User: Which surface of this PqqD family protein, from an unclassified Emticicia, does the nanobody cover?

Target: MISLTSQLKRNEEQFIVNSLGEEAVMMNTASGDFIGLNSVGTEIWNLLEEQKSFEELVKELMEIYEVAEKQCIDETLPYLNKMIGEKMIQLVEN

Starting nanobody: QVQLQESGGGLVQAGGSLRLSCTVSGRTFGAGFLGWFRQAAGKGREFVAAMDWSSGTTYHTDSVKGRFTISKDSAKNTMYLQMNSLKPEDTAVYYCAHFLLLISWSSSDKVDNWGQGTQVTVSS

Here is the predicted structure of the unmutated complex.
Amino acid sequence: MISLTSQLKRNEEQFIVNSLGEEAVMMNTASGDFIGLNSVGTEIWNLLEEQKSFEELVKELMEIYEVAEKQCIDETLPYLNKMIGEKMIQLVEN
Amino acid sequence: QVQLQESGGGLVQAGGSLRLSCTVSGRTFGAGFLGWFRQAAGKGREFVAAMDWSSGTTYHTDSVKGRFTISKDSAKNTMYLQMNSLKPEDTAVYYCAHFLLLISWSSSDKVDNWGQGTQVTVSS
Repeated sequence: MISLTSQLKRNEEQFIVNSLGEEAVMMNTASGDFIGLNSVGTEIWNLLEEQKSFEELVKELMEIYEVAEKQCIDETLPYLNKMIGEKMIQLVEN
Repeated sequence: QVQLQESGGGLVQAGGSLRLSCTVSGRTFGAGFLGWFRQAAGKGREFVAAMDWSSGTTYHTDSVKGRFTISKDSAKNTMYLQMNSLKPEDTAVYYCAHFLLLISWSSSDKVDNWGQGTQVTVSS
């Protein structure tokens, strides 16, 4: 349940991350599963090095990609939900 | 939602070629990976090839490397699988697949959307 004001944080401690050019490969240290991120997913992961709101993330993505705000929001939400489901990121309450 | 429509399957002689197409709609920025899986009779769906839709980086399973080429036409929102030097063991139903994260390479359990499938039959 992600809104524009939702705070997002990486779960860095559970993963070993290797960059492969514009993509990344991550290993979940608890499960041993590998997760491949495409270029957009890798950018999201890198931008979440610091905790930030979803709207801040959207602004940063729009600085990198030529995309309208509504499209950026609509297409990033499923990515974030998938990452939350794989425990890569979490929602943080104030 | 990403929607996938496949075409191009059929019957072909061993050593021949065939090109599969998958038309993609719904997303361009956040499409993630698009790829191909195949299912031979009595087997599970296995990974064939994939592409990072944004960067164009491609991945292939070892058994098709050098024979199959995945590509795209961004203007038509279409992914292709060019299959050359076809062998009888390539006979299968081929599925276009969409996945945001590529989890454990050969795991079909983590595919987010599937196409309907197109039969490829390679005669000896």

Expert: It covers the strand from D33 to L37, the adjoining N38 to V40, nearby E23, and a helical face from Q71 to E86. Numbering is sequential along each chain. All structures and binding effects here are computed, not measured. Each trial makes substitutions in the template, the best nanobody so far.

User: True or false: the T28H, G32W variant is predicted to bind less tightly than the template.

Expert: True, so the template stays. In CDR1, T28 grazes target Q71 and E75, and G32's backbone hydrogen-bonds to target N38. The variant has no reliable pose. Tryptophan may crowd that backbone contact, but the histidine could also contribute.

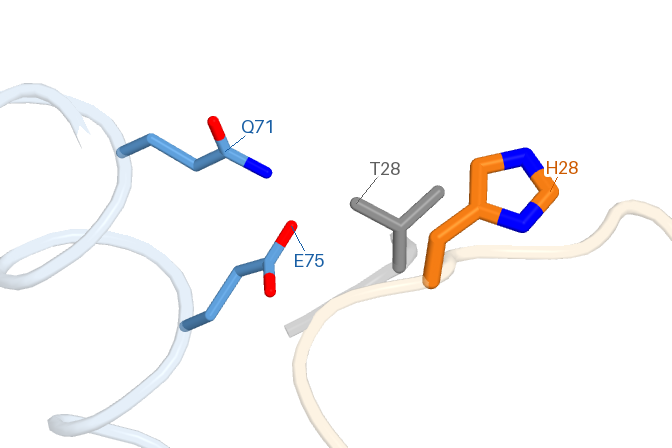
T28H near target Q71 and E75, with the old side chain gray, the new one orange and target residues blue. Throughout, dashed lines are the polar contacts of just the one model drawn; the discussion ignores those that don't recur across predictions.

User: Would the F29N, S104I variant be preferred over the template?

Expert: No, the template is predicted to bind far better. F29 nestles among target V40, Y65, V67, C72 and E75, while CDR3's S104 pairs backbones with target F34. The variant's placement is uncertain. Polar asparagine probably suits that largely hydrophobic pocket poorly, though its effect isn't isolated.

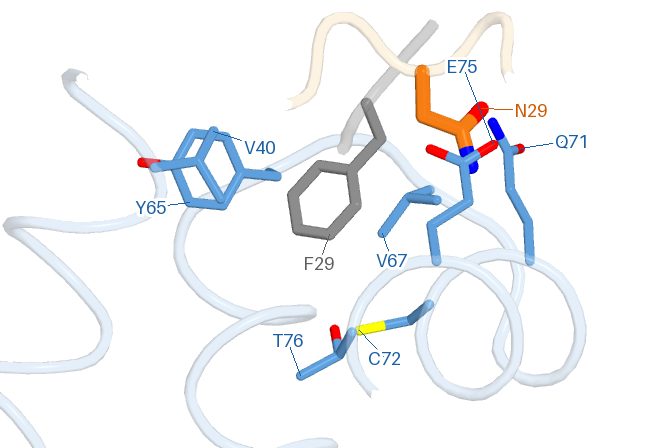
F29N, overlaid on the template's pose, among target V40, Y65, V67, C72 and E75.

User: How's binding affected by G26K with T57K?

Expert: It isn't, really, in the prediction, so neither is kept. Position 26 makes no lasting contact either way. In CDR2, T57's hydrogen bond to target E23 becomes a lysine salt bridge, while S54 loses its bond to target S39. The charge pairing may simply replace what it displaces.

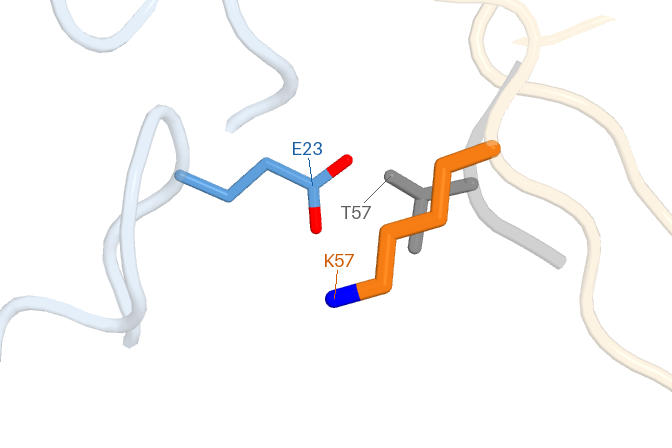
T57K beside target E23.

User: Is L34V tolerated without loss of affinity?

Expert: Yes, and predicted affinity even improves, making this the template. Neither leucine nor valine holds a contact with the target, but F29 now also reaches target L61. The smaller side chain may act indirectly, changing how CDR1 settles.

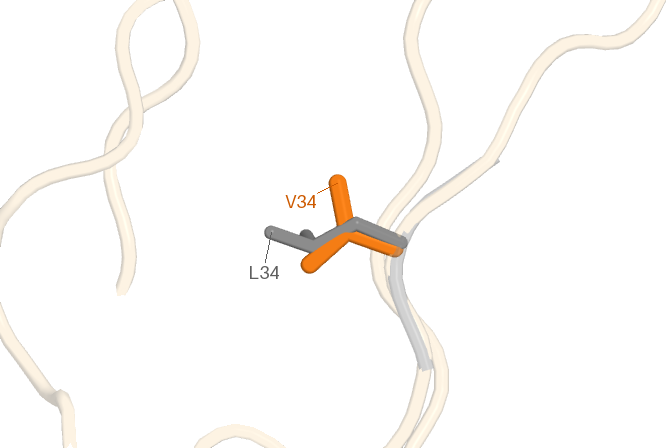
L34V, with no target residue close enough to draw.

User: True or false: the F29S, G30Y, S54W variant is expected to bind less tightly than the template.

Expert: True, and it is dropped. S29 hydrogen-bonds to target E75 but gives up phenylalanine's packing. Y30 keeps glycine's backbone bond to E75 and leans on target V40, Y65 and V67, while W54 packs against V40 and Y65, which serine only brushes. Neighboring rings apparently don't make up for F29.

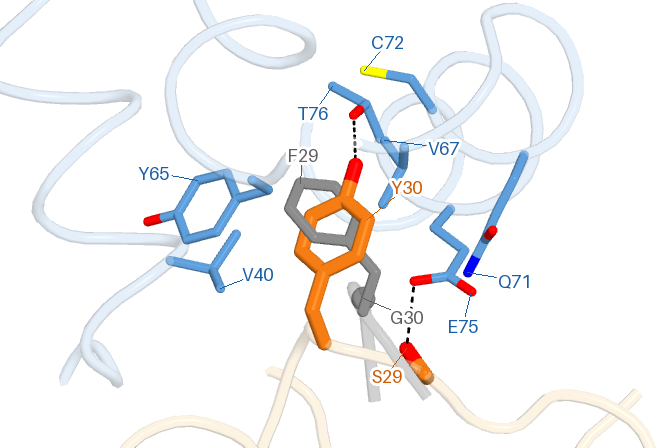
F29S and G30Y near target V40, Y65, V67 and E75.

User: Would R27Q with L102T be preferred for engaging the target?

Expert: No, the template binds better in the model and remains. R27 rests on target E75 and P78, whereas glutamine holds neither. L102 packs and pairs backbones with target G36; T102 instead bonds through its backbone to target N38, in a different pose. Disrupting CDR3's strand pairing is a plausible cost.

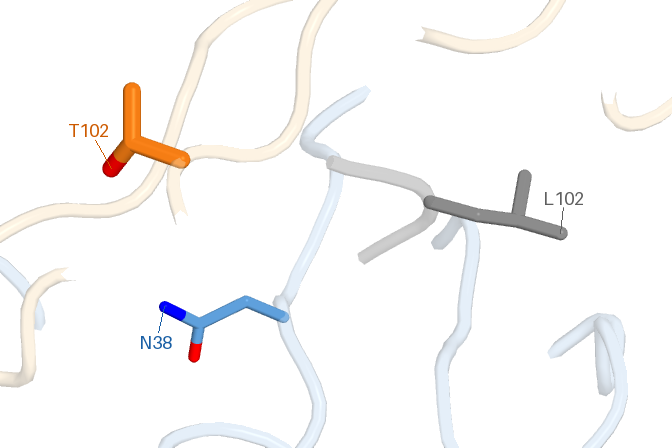
L102T near target N38, with the old binder overlaid on the new pose.

User: How's binding affected by G30T with S54D?

Expert: Negatively, by prediction, so the template holds. T30 packs against target V40 and E75 but loses glycine's backbone bond to E75. D54 lacks even serine's light touch around target N38 and S39, and R27 leaves E75 and P78. A branched side chain at 30 may distort the loop, though either substitution could be responsible.

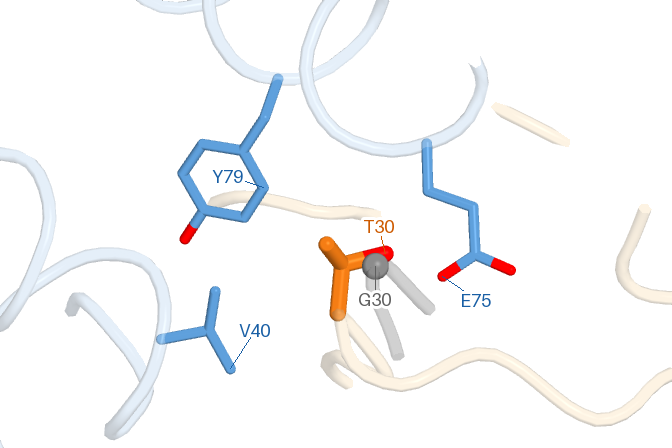
G30T near target V40, E75 and Y79.

User: Are V34M, F99L and S107G tolerated together without loss of affinity?

Expert: No, predicted affinity falls sharply, and they are discarded. None of the original residues steadily touches the target, and the variant has no dependable pose, so contacts don't explain this. These positions may support the loops' shape.

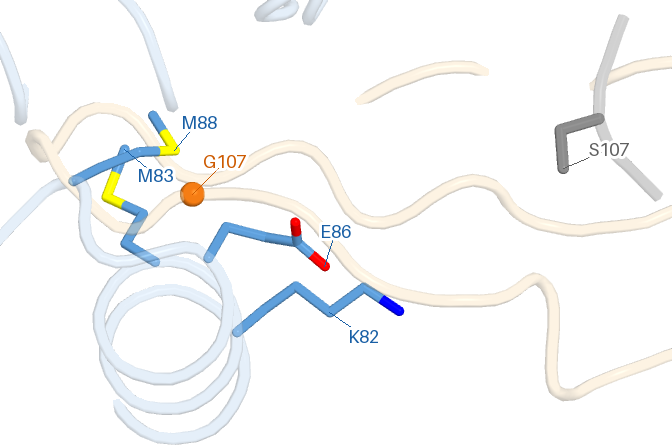
S107G, overlaid on the template's pose, near target K82, M83, E86 and M88.

User: True or false: the S54W, S104V, D112W variant is predicted to bind less tightly than the template.

Expert: True, far less, so nothing carries forward. S54 is peripheral, S104 hydrogen-bonds to target D33 and pairs with target F34, and CDR3's D112 forms a salt bridge with target K82. No trustworthy pose emerges. Removing the serine hydroxyl and the acid could both hurt.

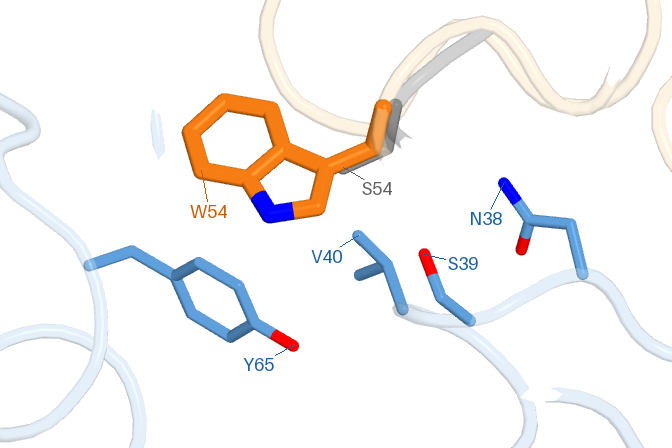
S54W near target N38, S39, V40 and Y65.

User: Would the F29I, Y59D, L101I variant be preferred over the template?

Expert: No, the template is expected to bind much better. F29 fills its pocket, Y59 skims target E23, and L101 lies against target I35 and K82. The variant cannot be placed confidently. Isoleucine is hydrophobic but may have the wrong shape at either site, and D59 might repel E23.

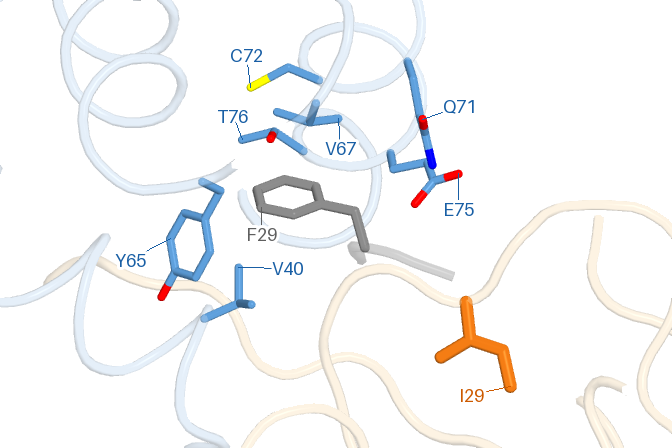
F29I, overlaid on the template's pose, among target V40, Y65, V67, C72 and E75.

User: How's binding affected by G32S with S54D?

Expert: Negatively, in the model, leaving the template in place. G32 grazes target N38 and Y79, and serine only N38. D54 again finds no stable partner, while R27 slips off target E75 and P78 and T28 loses its bond to target Q71. CDR1 seems to shift unfavorably.

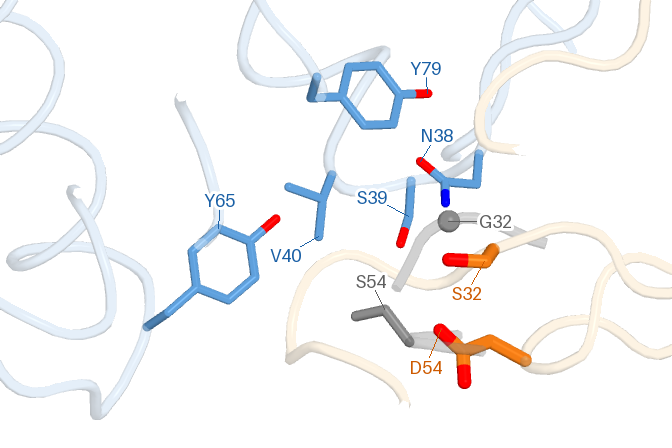
G32S and S54D near target N38, S39, V40, Y65 and Y79.

User: Are S54D, W105G and S106L tolerated together without loss of affinity?

Expert: Yes, and computed affinity even improves, so all three enter the template. Like serine, D54 lightly touches target N38 and S39. Positions 105 and 106 make no steady contact before or after, but neighboring S104 gains a bond to target F34's backbone. T28 gains one to target E75, while D52 loses one to N38. Since S54D also appears in weaker variants, the CDR3 changes may be helping, though none is isolated.

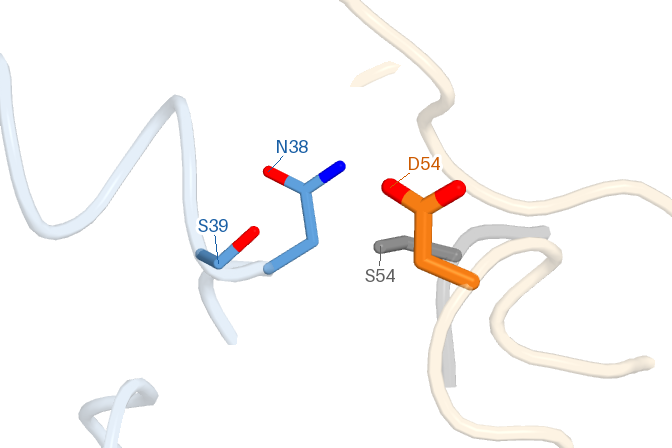
S54D near target N38 and S39, with the old binder overlaid on the new pose.

User: True or false: the A31I, G32S variant is predicted to bind less tightly than the template.

Expert: False; it is predicted to bind more tightly and becomes the template. A31 and G32 both graze target N38 and Y79. S32 does too, and I31 grazes only N38. D54 also comes near the like-charged target E23, so contacts don't explain the gain. Given its earlier showing, G32S's effect may depend on the residues around it.

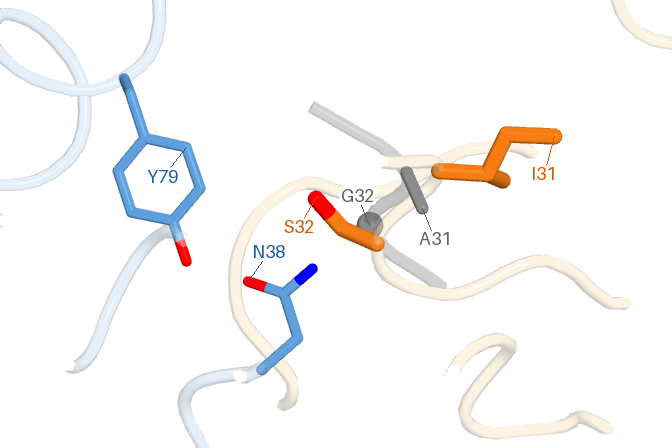
A31I and G32S near target N38 and Y79.

User: Would S55A, L101F and D112S together be preferred for engaging the target?

Expert: No, the prediction strongly favors keeping the template. S55 barely reaches target E23, L101 fits against target I35, Y79 and K82, and D112 pairs with K82's charge. The variant has no convincing pose. Phenylalanine may overfill leucine's site, and serine cannot form the salt bridge.

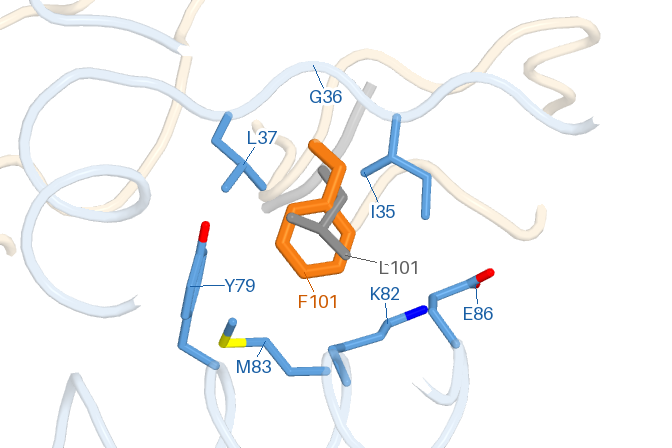
L101F near target I35, Y79 and K82.

User: How's binding affected by D52E?

Expert: Negatively, as modelled, so aspartate stays. D52 already sits near the acidic target E23; the longer glutamate presses against it and target N38. S32 gains a bond to N38, but D54 loses the bonds it has by now formed with N38 and target S39. The extra length probably displaces D54 while pushing like charges together.

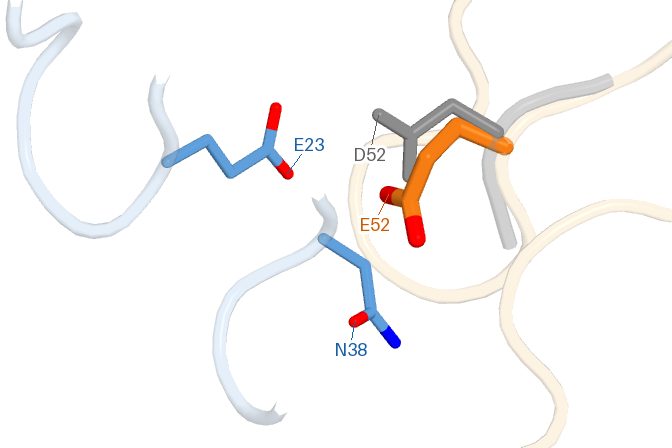
D52E beside target E23 and N38.

User: Are R27F, F33L and L100Q tolerated together without loss of affinity?

Expert: No, much predicted affinity is lost, and the template stands. R27 only brushes target E75, but F33 covers target G36, L37 and N38, and L100 packs against target P78, Y79 and K82. The variant's pose is unresolved. A smaller residue at 33 and a polar one at 100 plausibly weaken this central packing.

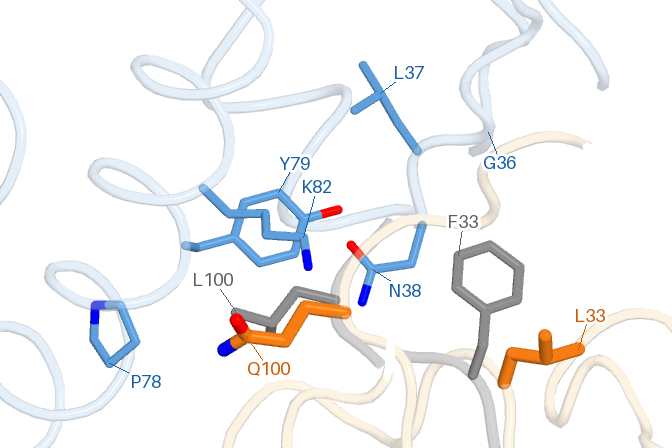
L100Q and F33L near target G36, L37, N38, P78, Y79 and K82.

User: Which design is best overall?

Expert: The one carrying A31I, G32S, L34V, S54D, W105G and S106L. It has a confidently modelled interface and is predicted to bind far better than the start.

Its sequence: QVQLQESGGGLVQAGGSLRLSCTVSGRTFGISFVGWFRQAAGKGREFVAAMDWDSGTTYHTDSVKGRFTISKDSAKNTMYLQMNSLKPEDTAVYYCAHFLLLISGLSSDKVDNWGQGTQVTVSS

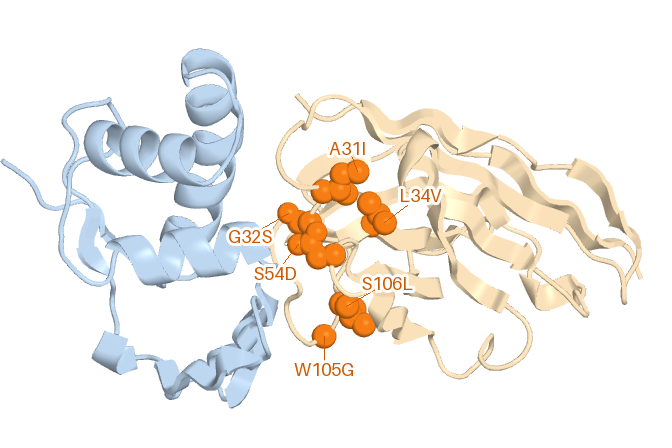
The final complex, with the target pale blue, the binder pale orange and side chains that differ from the start as orange spheres.

User: What does this target want from a binder?

Expert: The predictions favor a hydrophobic core: F29 in the target's V40, Y65, V67 and C72 pocket, F33 over target G36 to N38, leucines at 100 and 101 against target Y79 and K82, and I103 by target I35. CDR3's L102 and S104 pair backbones with target G36 and F34.

Around that, they favor polar and charged partners: T28 for target Q71, D54 for target N38 and S39, D112 for target K82, and K110 for target E86. Away from the interface, valine is preferred to leucine at binder position 34.

Avoid lengthening the acid at 52, near target E23. Replacing F29, G30, L101, S104 or D112 also looks risky, although that evidence comes entirely from combined substitutions.